The target is a 4-oxalocrotonate tautomerase domain-containing protein from Fusibacter. Its site is a mostly helical surface with both nonpolar and charged side chains, and the binder is a nanobody (VHH).

Target sequence: MPHIIIKGASEEHVKEISKTLVKPMAEIIKCPEDHITIEYLPTVFYQNGVAGQGAYPFVSIQWFKRDETTCKQVSELFNAFFIQKKYAENAVIFTDLIPTYYFENGQHF

Starting nanobody: QVQLVESGGGLVQAGGSLRLSCAASGFTELPILEAWYRQAPGKEREWVAAIIVINGSTKYADSVKGRFTISRDNAKNTVYLQMNSLKPEDTAVYYCYVLYDDEYWGQGTQVTVSA

This is the structural model for those sequences.
Amino acid sequence: MPHIIIKGASEEHVKEISKTLVKPMAEIIKCPEDHITIEYLPTVFYQNGVAGQGAYPFVSIQWFKRDETTCKQVSELFNAFFIQKKYAENAVIFTDLIPTYYFENGQHF
Amino acid sequence: QVQLVESGGGLVQAGGSLRLSCAASGFTELPILEAWYRQAPGKEREWVAAIIVINGSTKYADSVKGRFTISRDNAKNTVYLQMNSLKPEDTAVYYCYVLYDDEYWGQGTQVTVSA
């Protein structure tokens, strides 16, 4: 159940990610497409005390653990997208979910 | 206008080889990902191989790993599928897929592997 939160990219680009990256990502992860959730998180970045336009795409992925090869391939897919959109840098991070602490409708895995 | 032109399909005996090509045009930037899918009669379309264009990173379905190789020629904007050690179960229509600003699909090319 990958949960994906994106900061520092435009809402228009997050919308495009939800339309175009989910299929190839689901194939990389080996999960159903409808298990992948995409959230846009509008964020103000600060540098040296100044609210700036120095934002960069920061992708947080919470999922049940995958191997390093899968992490690399998912990060490469996002990197290819952001380079195409002319972002100078991006970051993708992965956080492993613990099944007994993940509850859907009051029941854990 | 984005155009994909597939070629290289045909009839081959088991154990033989084929090379599929997909020439792409109409892009002003590099695509994100290029892939091959296949569909056997009465089955759902399945992924076969993919390449991330900017760095050449590849991934394969388990059923073809070690036998098939995806590659691209950047100068010709063409993606290839080298298919070796072909089996009758590889018989399918093979589709070129390009992820750019939307999904683009080729018309398909028939591959038939006889026993």
């Amino acid at each position: 159940m990958p949960h994906i939160i994106i900061k520092g990219a435009s809402e228009e680009h997050v919308k495009e990610i939800s339309k175009t990256l989910v299929k190839p990502m689901a194939e990389i992860i080996k999960c159903p497409e409808d298990h992948i959730t995409i959230e846009y998180l509008p964020t103000v970045f600060y540098q040296n005390g100044v609210a700036g336009q120095g934002a960069y795409p920061f992708v947080s992925i919470q999922w049940f653990k995958r191997d390093e090869t899968t992490c690399k391939q998912v990060s490469e897919l996002f990197n290819a997208f952001f380079i195409q959109k002319k972002y100078a840098e991006n970051a993708v991070i992965f956080t492993d979910l613990i099944p007994t602490y993940y509850f859907e409708n009051g029941q854990h895995f | 206008q984005v155009q994909l032109v597939e070629s290289g399909g045909g009839l081959v005996q088991a154990g033989g080889s084929l090379r599929l090509s997909c020439a792409a045009s109409g892009f002003t930037e590099l695509p994100i990902l290029e892939a091959w899918y296949r569909q056997a009669p009465g089955k759902e379309r399945e992924w076969v191989a993919a390449i991330i264009v900017i760095n050449g990173s590849t991934k394969y379905a388990d059923s073809v790993k070690g036998r098939f190789t995806i590659s691209r020629d950047n100068a010709k904007n063409t993606v290839y599928l080298q298919m070796n050690s072909l089996k009758p179960e590889d018989t399918a229509v093979y589709y070129c897929y390009v992820l750019y600003d939307d999904e683009y699909w080729g018309q398909g090319t028939q591959v038939t592997v006889s026993a």

Residues are numbered sequentially along each chain, not by an antibody scheme. The site spans two helical stretches of the target, Glu16 to Ile28 and Lys72 to Gln84, together with the loop residues Lys30 and Lys86. All structures and outcomes here are computed predictions, not measurements. Each variant is compared with the baseline, the best design so far, which is initially the starting nanobody.

## Variant 1: Glu103Arg

The Glu103Arg variant's predicted affinity for the target decreases. Glu103, in CDR3, only grazes target Lys23, and with arginine the nanobody cannot be placed reliably. Reversing the charge next to a lysine may introduce repulsion.

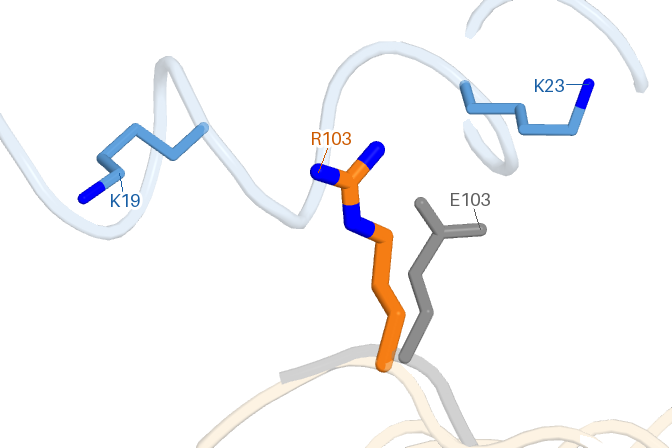
Glu103Arg near target Lys19 and Lys23, with the old side chain in gray, the new one in orange and target residues in blue. Only one of the repeated predictions is pictured each time, with dashes for its possible hydrogen bonds; the discussion ignores those that don't recur across predictions.

## Variant 2: Asn55Ser

Against the target, the Asn55Ser variant is predicted to perform better than the baseline. This CDR2 residue keeps its hydrogen bond to target Glu76 and now also rests against it. Elsewhere, binder Leu33 gains contact with target Pro24, and binder Ile52 with target Gln73, suggesting that the shorter side chain lets the surfaces settle closer. Ser55 is carried forward.

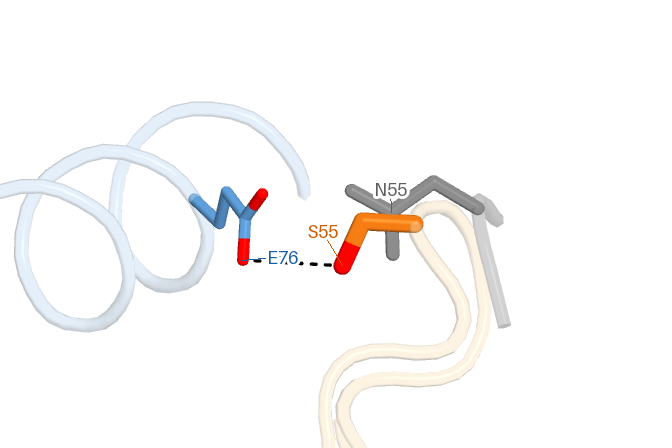
Asn55Ser beside target Glu76.

## Variant 3: Ile52Leu

The predicted effect of Ile52Leu on affinity is strongly detrimental. Ile52, in CDR2, sits against target Gln73, Glu76 and Leu77, whereas the leucine variant yields no dependable binding geometry. The two side chains are equal in size and similarly nonpolar, so the fit probably depends on where the chain branches.

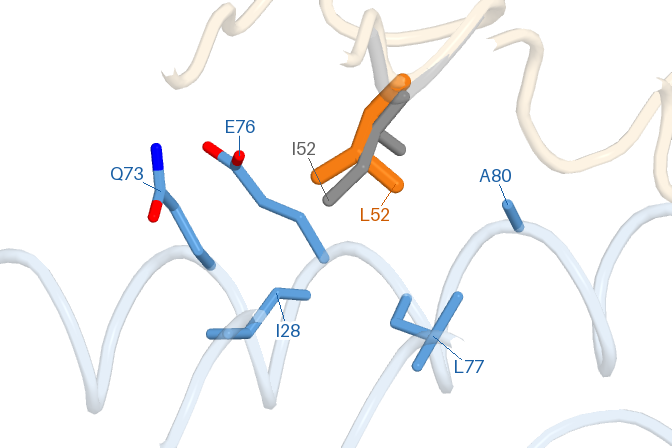
Ile52Leu among target Ile28, Gln73, Glu76, Leu77 and Ala80.

## Variant 4: Leu99Tyr

The Leu99Tyr variant's computed affinity decreases sharply. Leu99, in CDR3, lies against target Thr20, and with tyrosine the arrangement of the complex becomes uncertain. A long, rigid aromatic side chain may need more room than this part of the helix offers.

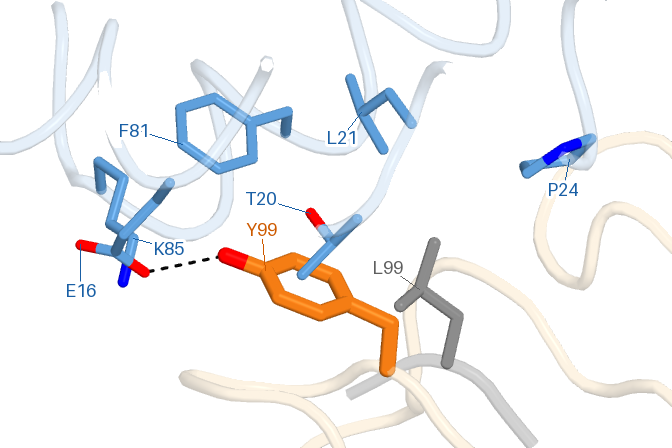
Leu99Tyr with target Glu16, Thr20, Leu21, Pro24, Phe81 and Lys85.

## Variant 5: Glu29Phe

The Glu29Phe variant is predicted to perform worse than the baseline. This CDR1 residue exchanges a salt bridge with target Lys86 for packing against target Gln84. A plausible cost is the placement of a large hydrophobic ring among polar side chains.

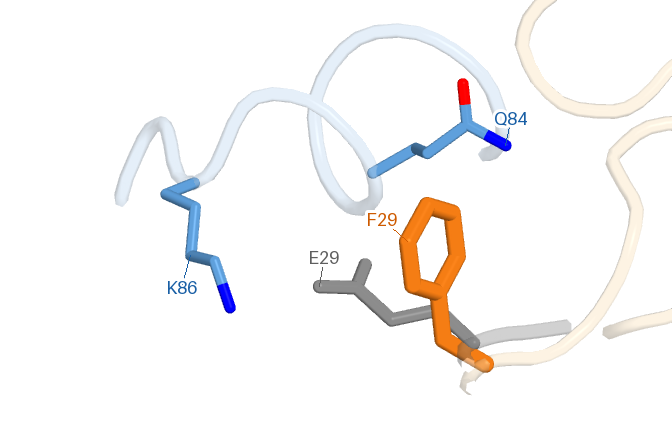
Glu29Phe beside target Gln84 and Lys86.

## Variant 6: Ile52Asp

The expected effect of Ile52Asp on affinity is strongly detrimental. The CDR2 isoleucine's packing against target Gln73, Glu76 and Leu77 gives way to a poorly defined complex. Aspartate lacks the nonpolar shape of isoleucine and would bring a negative charge near target Glu76, and either could contribute.

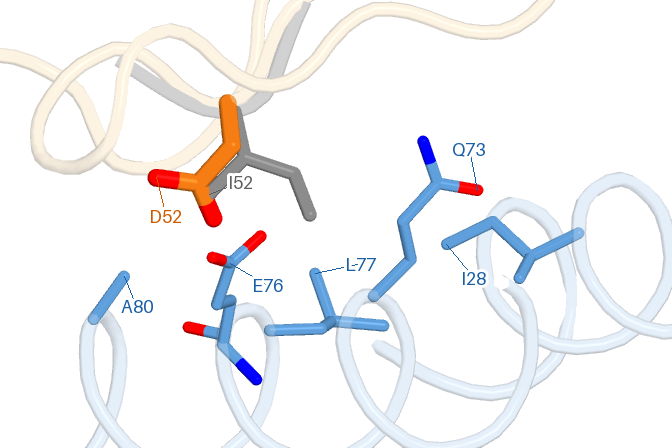
Ile52Asp, superimposed on the earlier design's pose, with target Ile28, Gln73, Glu76, Leu77 and Ala80.

## Variant 7: Leu99Phe

The Leu99Phe variant's modelled affinity falls steeply. Where the CDR3 leucine meets target Thr20, phenylalanine leaves the nanobody without a trustworthy placement. Because tyrosine behaves the same way, the bulk of the ring is a likelier cause than the hydroxyl group.

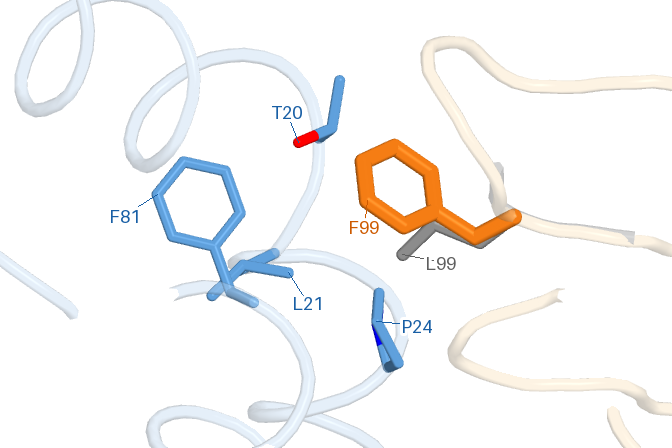
Leu99Phe, superimposed on the earlier design's pose, with target Thr20, Leu21, Pro24 and Phe81.

## Variant 8: Tyr100Thr

Against the target, the Tyr100Thr variant is predicted to perform far worse than the baseline. Tyr100, in CDR3, makes a backbone hydrogen bond to target Gln84, and the variant has no well-supported binding mode. Threonine has the same backbone atoms, so that contact alone does not explain the result. Its branching at the beta carbon, next to the main chain, may disturb the loop's shape.

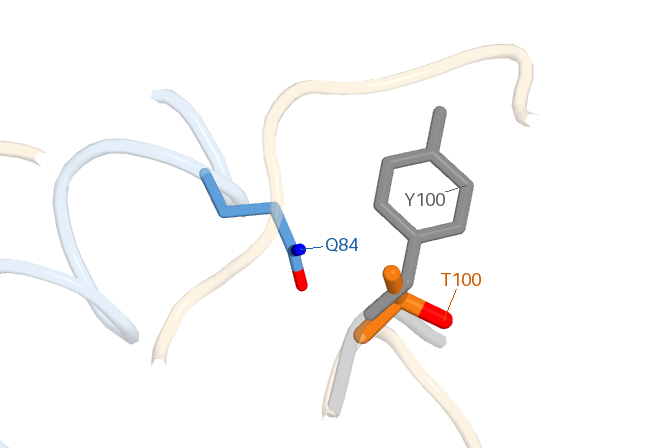
Tyr100Thr beside target Gln84.

## Variant 9: Ile54Leu

The predicted effect of Ile54Leu on affinity is beneficial. Both side chains at this CDR2 position lie against target Ala80 and Ile83, so no new partner accounts for the gain. Leucine branches farther from the backbone and may cover this nonpolar patch more snugly. Leu54 joins Ser55 in the baseline.

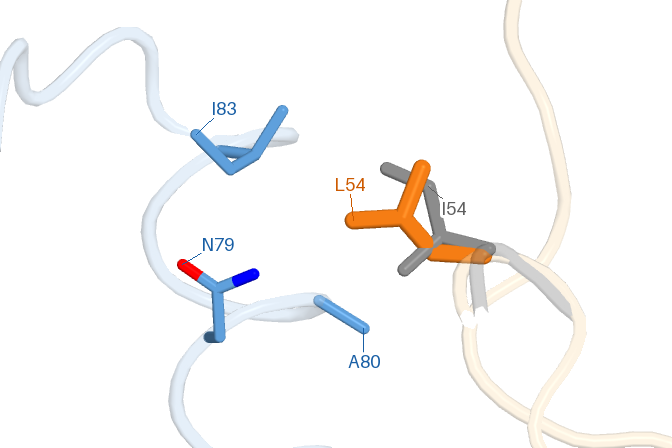
Ile54Leu with target Asn79, Ala80 and Ile83.

## Variant 10: Ser55Asp

The Ser55Asp variant's predicted affinity for the target decreases. Aspartate forms a salt bridge with target Lys72 and still touches target Glu76, but the serine's hydrogen bond to that glutamate is replaced by a close approach of like charges. Binder Ser57 also loses its hydrogen bond to Glu76, and binder Leu54 loses contact with target Ile83. Repulsion and the disturbance of CDR2 appear to outweigh the new ion pair.

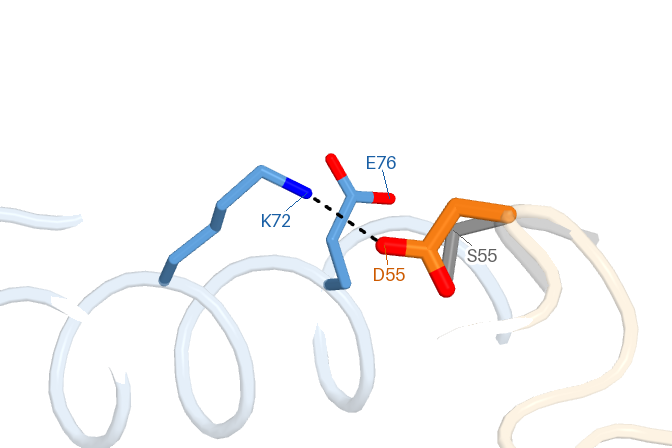
Ser55Asp with target Lys72 and Glu76.

## Variant 11: Tyr97Leu

The Tyr97Leu variant is predicted to perform on par with the baseline. Tyr97, in CDR3, leans on target Lys23, while leucine finds no consistent partner. Binder Glu103 gains a salt bridge with that lysine and binder Glu29 gains contact with target Gln84, but binder Lys59 loses a hydrogen bond to the backbone of target Ile28. These changes may cancel out, and the baseline keeps Tyr97.

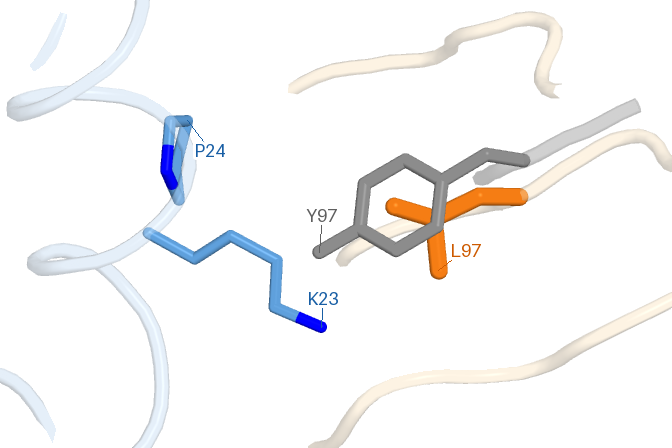
Tyr97Leu near target Lys23 and Pro24.

## Variant 12: Glu29Gln

Essentially no effect on affinity is expected from Glu29Gln. The salt bridge from CDR1 to target Lys86 disappears, and glutamine only brushes target Gln84 and Lys86. The ion pair thus seems dispensable, and the earlier penalty for phenylalanine more likely reflects bulk or hydrophobicity. Glu29 is retained.

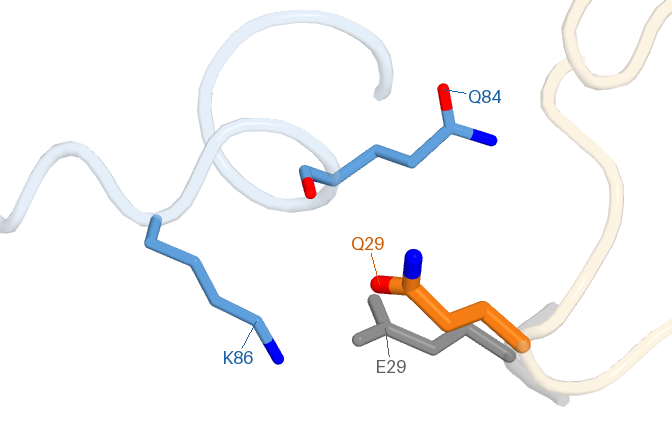
Glu29Gln beside target Gln84 and Lys86.

## Variant 13: Tyr100Leu

The Tyr100Leu variant's computed affinity is maintained. The backbone hydrogen bond to target Gln84 fades to a marginal contact, and binder Glu29 loses its salt bridge with target Lys86. Neither that hydrogen bond nor the aromatic ring appears essential, which points to threonine's branching, polarity or small size as its liability here. The edit is not carried forward.

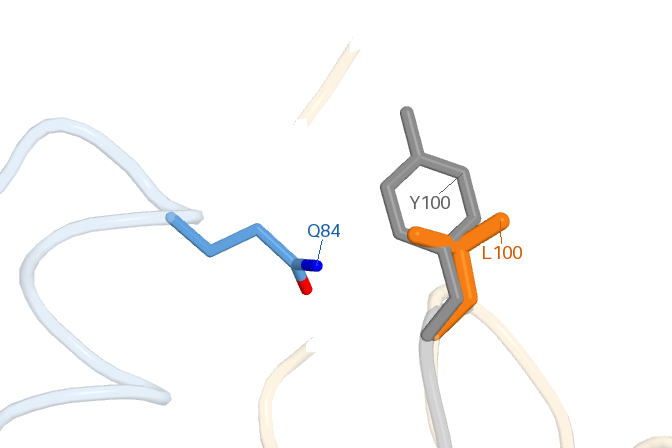
Tyr100Leu beside target Gln84.

## Variant 14: Ser57Ala

Against the target, the Ser57Ala variant is predicted to perform worse than the baseline. Ser57, in CDR2, forms a hydrogen bond with target Glu76, which alanine scarcely reaches. Since the edit removes only a hydroxyl group, that bond probably makes a useful contribution.

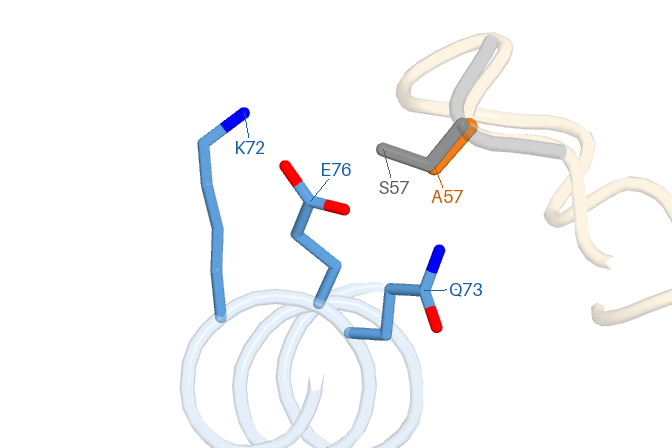
Ser57Ala with target Lys72, Gln73 and Glu76.

## Variant 15: Leu99Val

The predicted effect of Leu99Val on affinity is strongly beneficial. Valine rests against target Thr20 as leucine does, and binder Lys59 loses its hydrogen bond to the backbone of target Ile28, so the contacts do not explain the gain. Together with the two aromatic variants, the result suggests a tight space that suits a compact side chain. Val99 enters the baseline alongside Leu54 and Ser55.

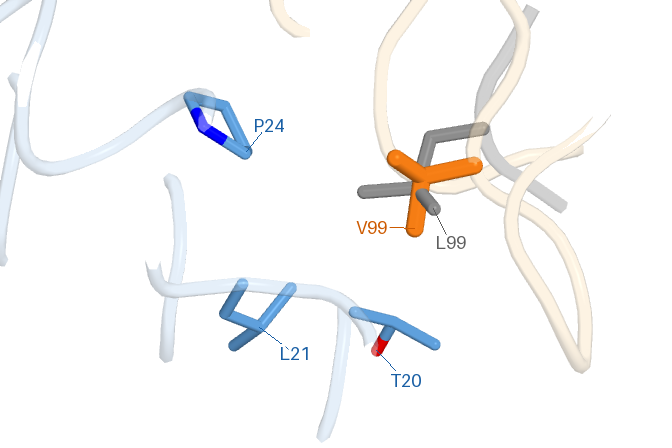
Leu99Val with target Thr20, Leu21 and Pro24.

## Variant 16: Leu30Gln

The Leu30Gln variant's modelled affinity is about unchanged. Either residue at this CDR1 position makes a backbone hydrogen bond to target Gln84. A contact through the main chain would explain why a polar side chain can replace a nonpolar one, and Leu30 stays in the baseline.

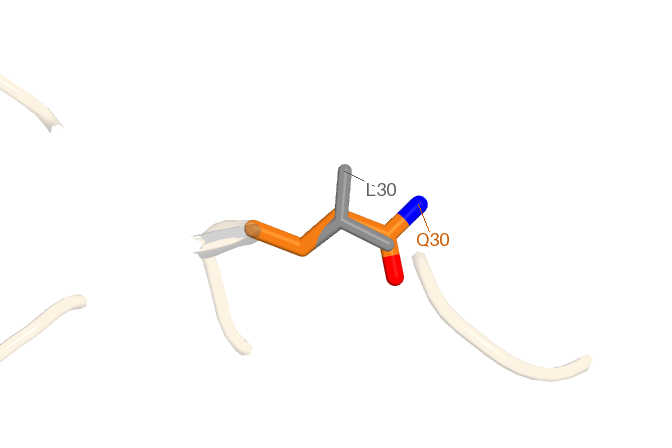
Leu30Gln, with no target residue near enough to be drawn.

## Variant 17: Asp102Tyr

The Asp102Tyr variant is predicted to perform worse than the baseline. At this CDR3 position, both aspartate and tyrosine make only glancing contact with target Thr20, leaving the decline unexplained. The lost charge or added bulk may act indirectly through the loop.

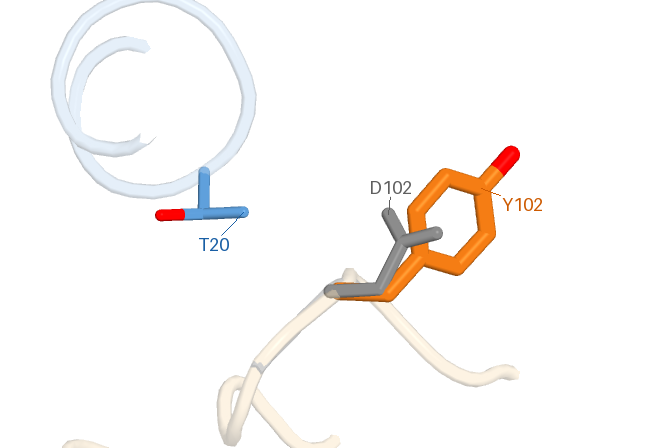
Asp102Tyr near target Thr20.

## Variant 18: Glu29Asp

No appreciable effect on affinity is expected from Glu29Asp. The shorter acid preserves the salt bridge with target Lys86 but gives up packing against target Gln84. As with glutamine, the result suggests that this CDR1 position accepts a range of polar side chains. The baseline keeps Glu29.

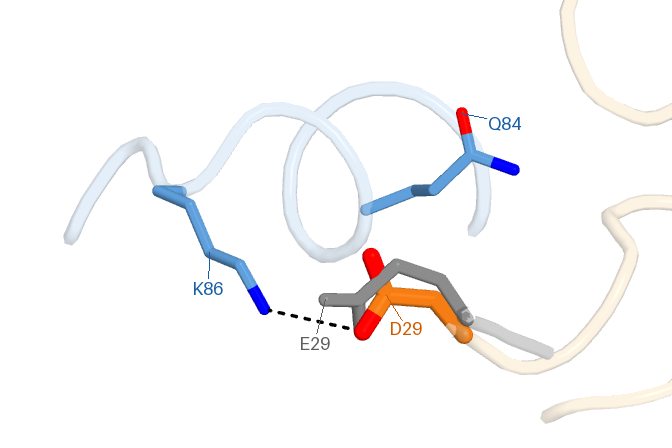
Glu29Asp beside target Gln84 and Lys86.

## Variant 19: Ile32Leu

The Ile32Leu variant's predicted affinity for the target decreases. This CDR1 residue still meets target Ala80, Phe81 and Gln84, but binder Leu30 loses its backbone hydrogen bond to Gln84, and binder Leu54 loses contact with target Ile83. The altered branching may shift how the nanobody sits on the helix.

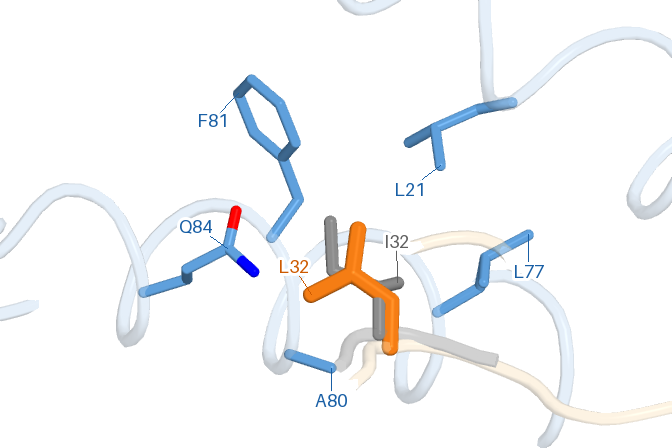
Ile32Leu among target Leu21, Leu77, Ala80, Phe81 and Gln84.

## Final design

The best design overall carries Ile54Leu, Asn55Ser and Leu99Val. It is predicted to bind far better than the starting nanobody, and its interface is modelled with confidence.

Final nanobody: QVQLVESGGGLVQAGGSLRLSCAASGFTELPILEAWYRQAPGKEREWVAAIIVLSGSTKYADSVKGRFTISRDNAKNTVYLQMNSLKPEDTAVYYCYVVYDDEYWGQGTQVTVSA

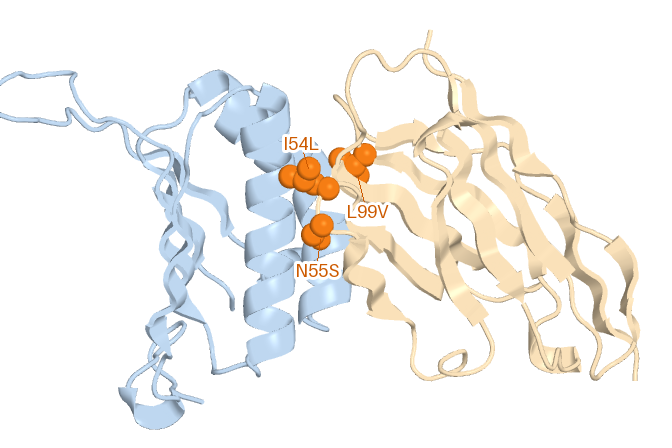
The whole final complex, with the target in pale blue, the binder in pale orange and the side chains that differ from the start as orange spheres.

## What the predictions favor

The predictions favor precisely shaped aliphatic side chains against the target's helices. Binder Ile32 covers target Ala80, Phe81 and Gln84; binder Ile52 covers target Gln73, Glu76 and Leu77; binder Leu54 covers target Ala80 and Ile83; and the compact binder Val99 meets target Thr20. Isoleucine is preferred to leucine at positions 32 and 52, and the reverse holds at 54. Beside this packing, target Glu76 is best served by small, neutral hydrogen-bond donors, the binder's Ser55 and Ser57.

The binder's framework extends the modelled interface, with Tyr37 and Trp105 against target Lys23, Trp47 against target Glu27, and Asp62 paired with target Lys30, although no variant tests these positions. Elsewhere the binder has latitude: position 29 accepts glutamine or aspartate, 30 accepts glutamine, and 97 and 100 each accept leucine.

The predictions disfavor aromatic rings at binder position 99, leucine or aspartate at 52, and threonine at 100 most strongly. They also argue against phenylalanine at 29, tyrosine at 102, removing the hydroxyl at 57, and placing like charges together, as with an acid at 55 beside target Glu76 or arginine at 103 near target Lys23.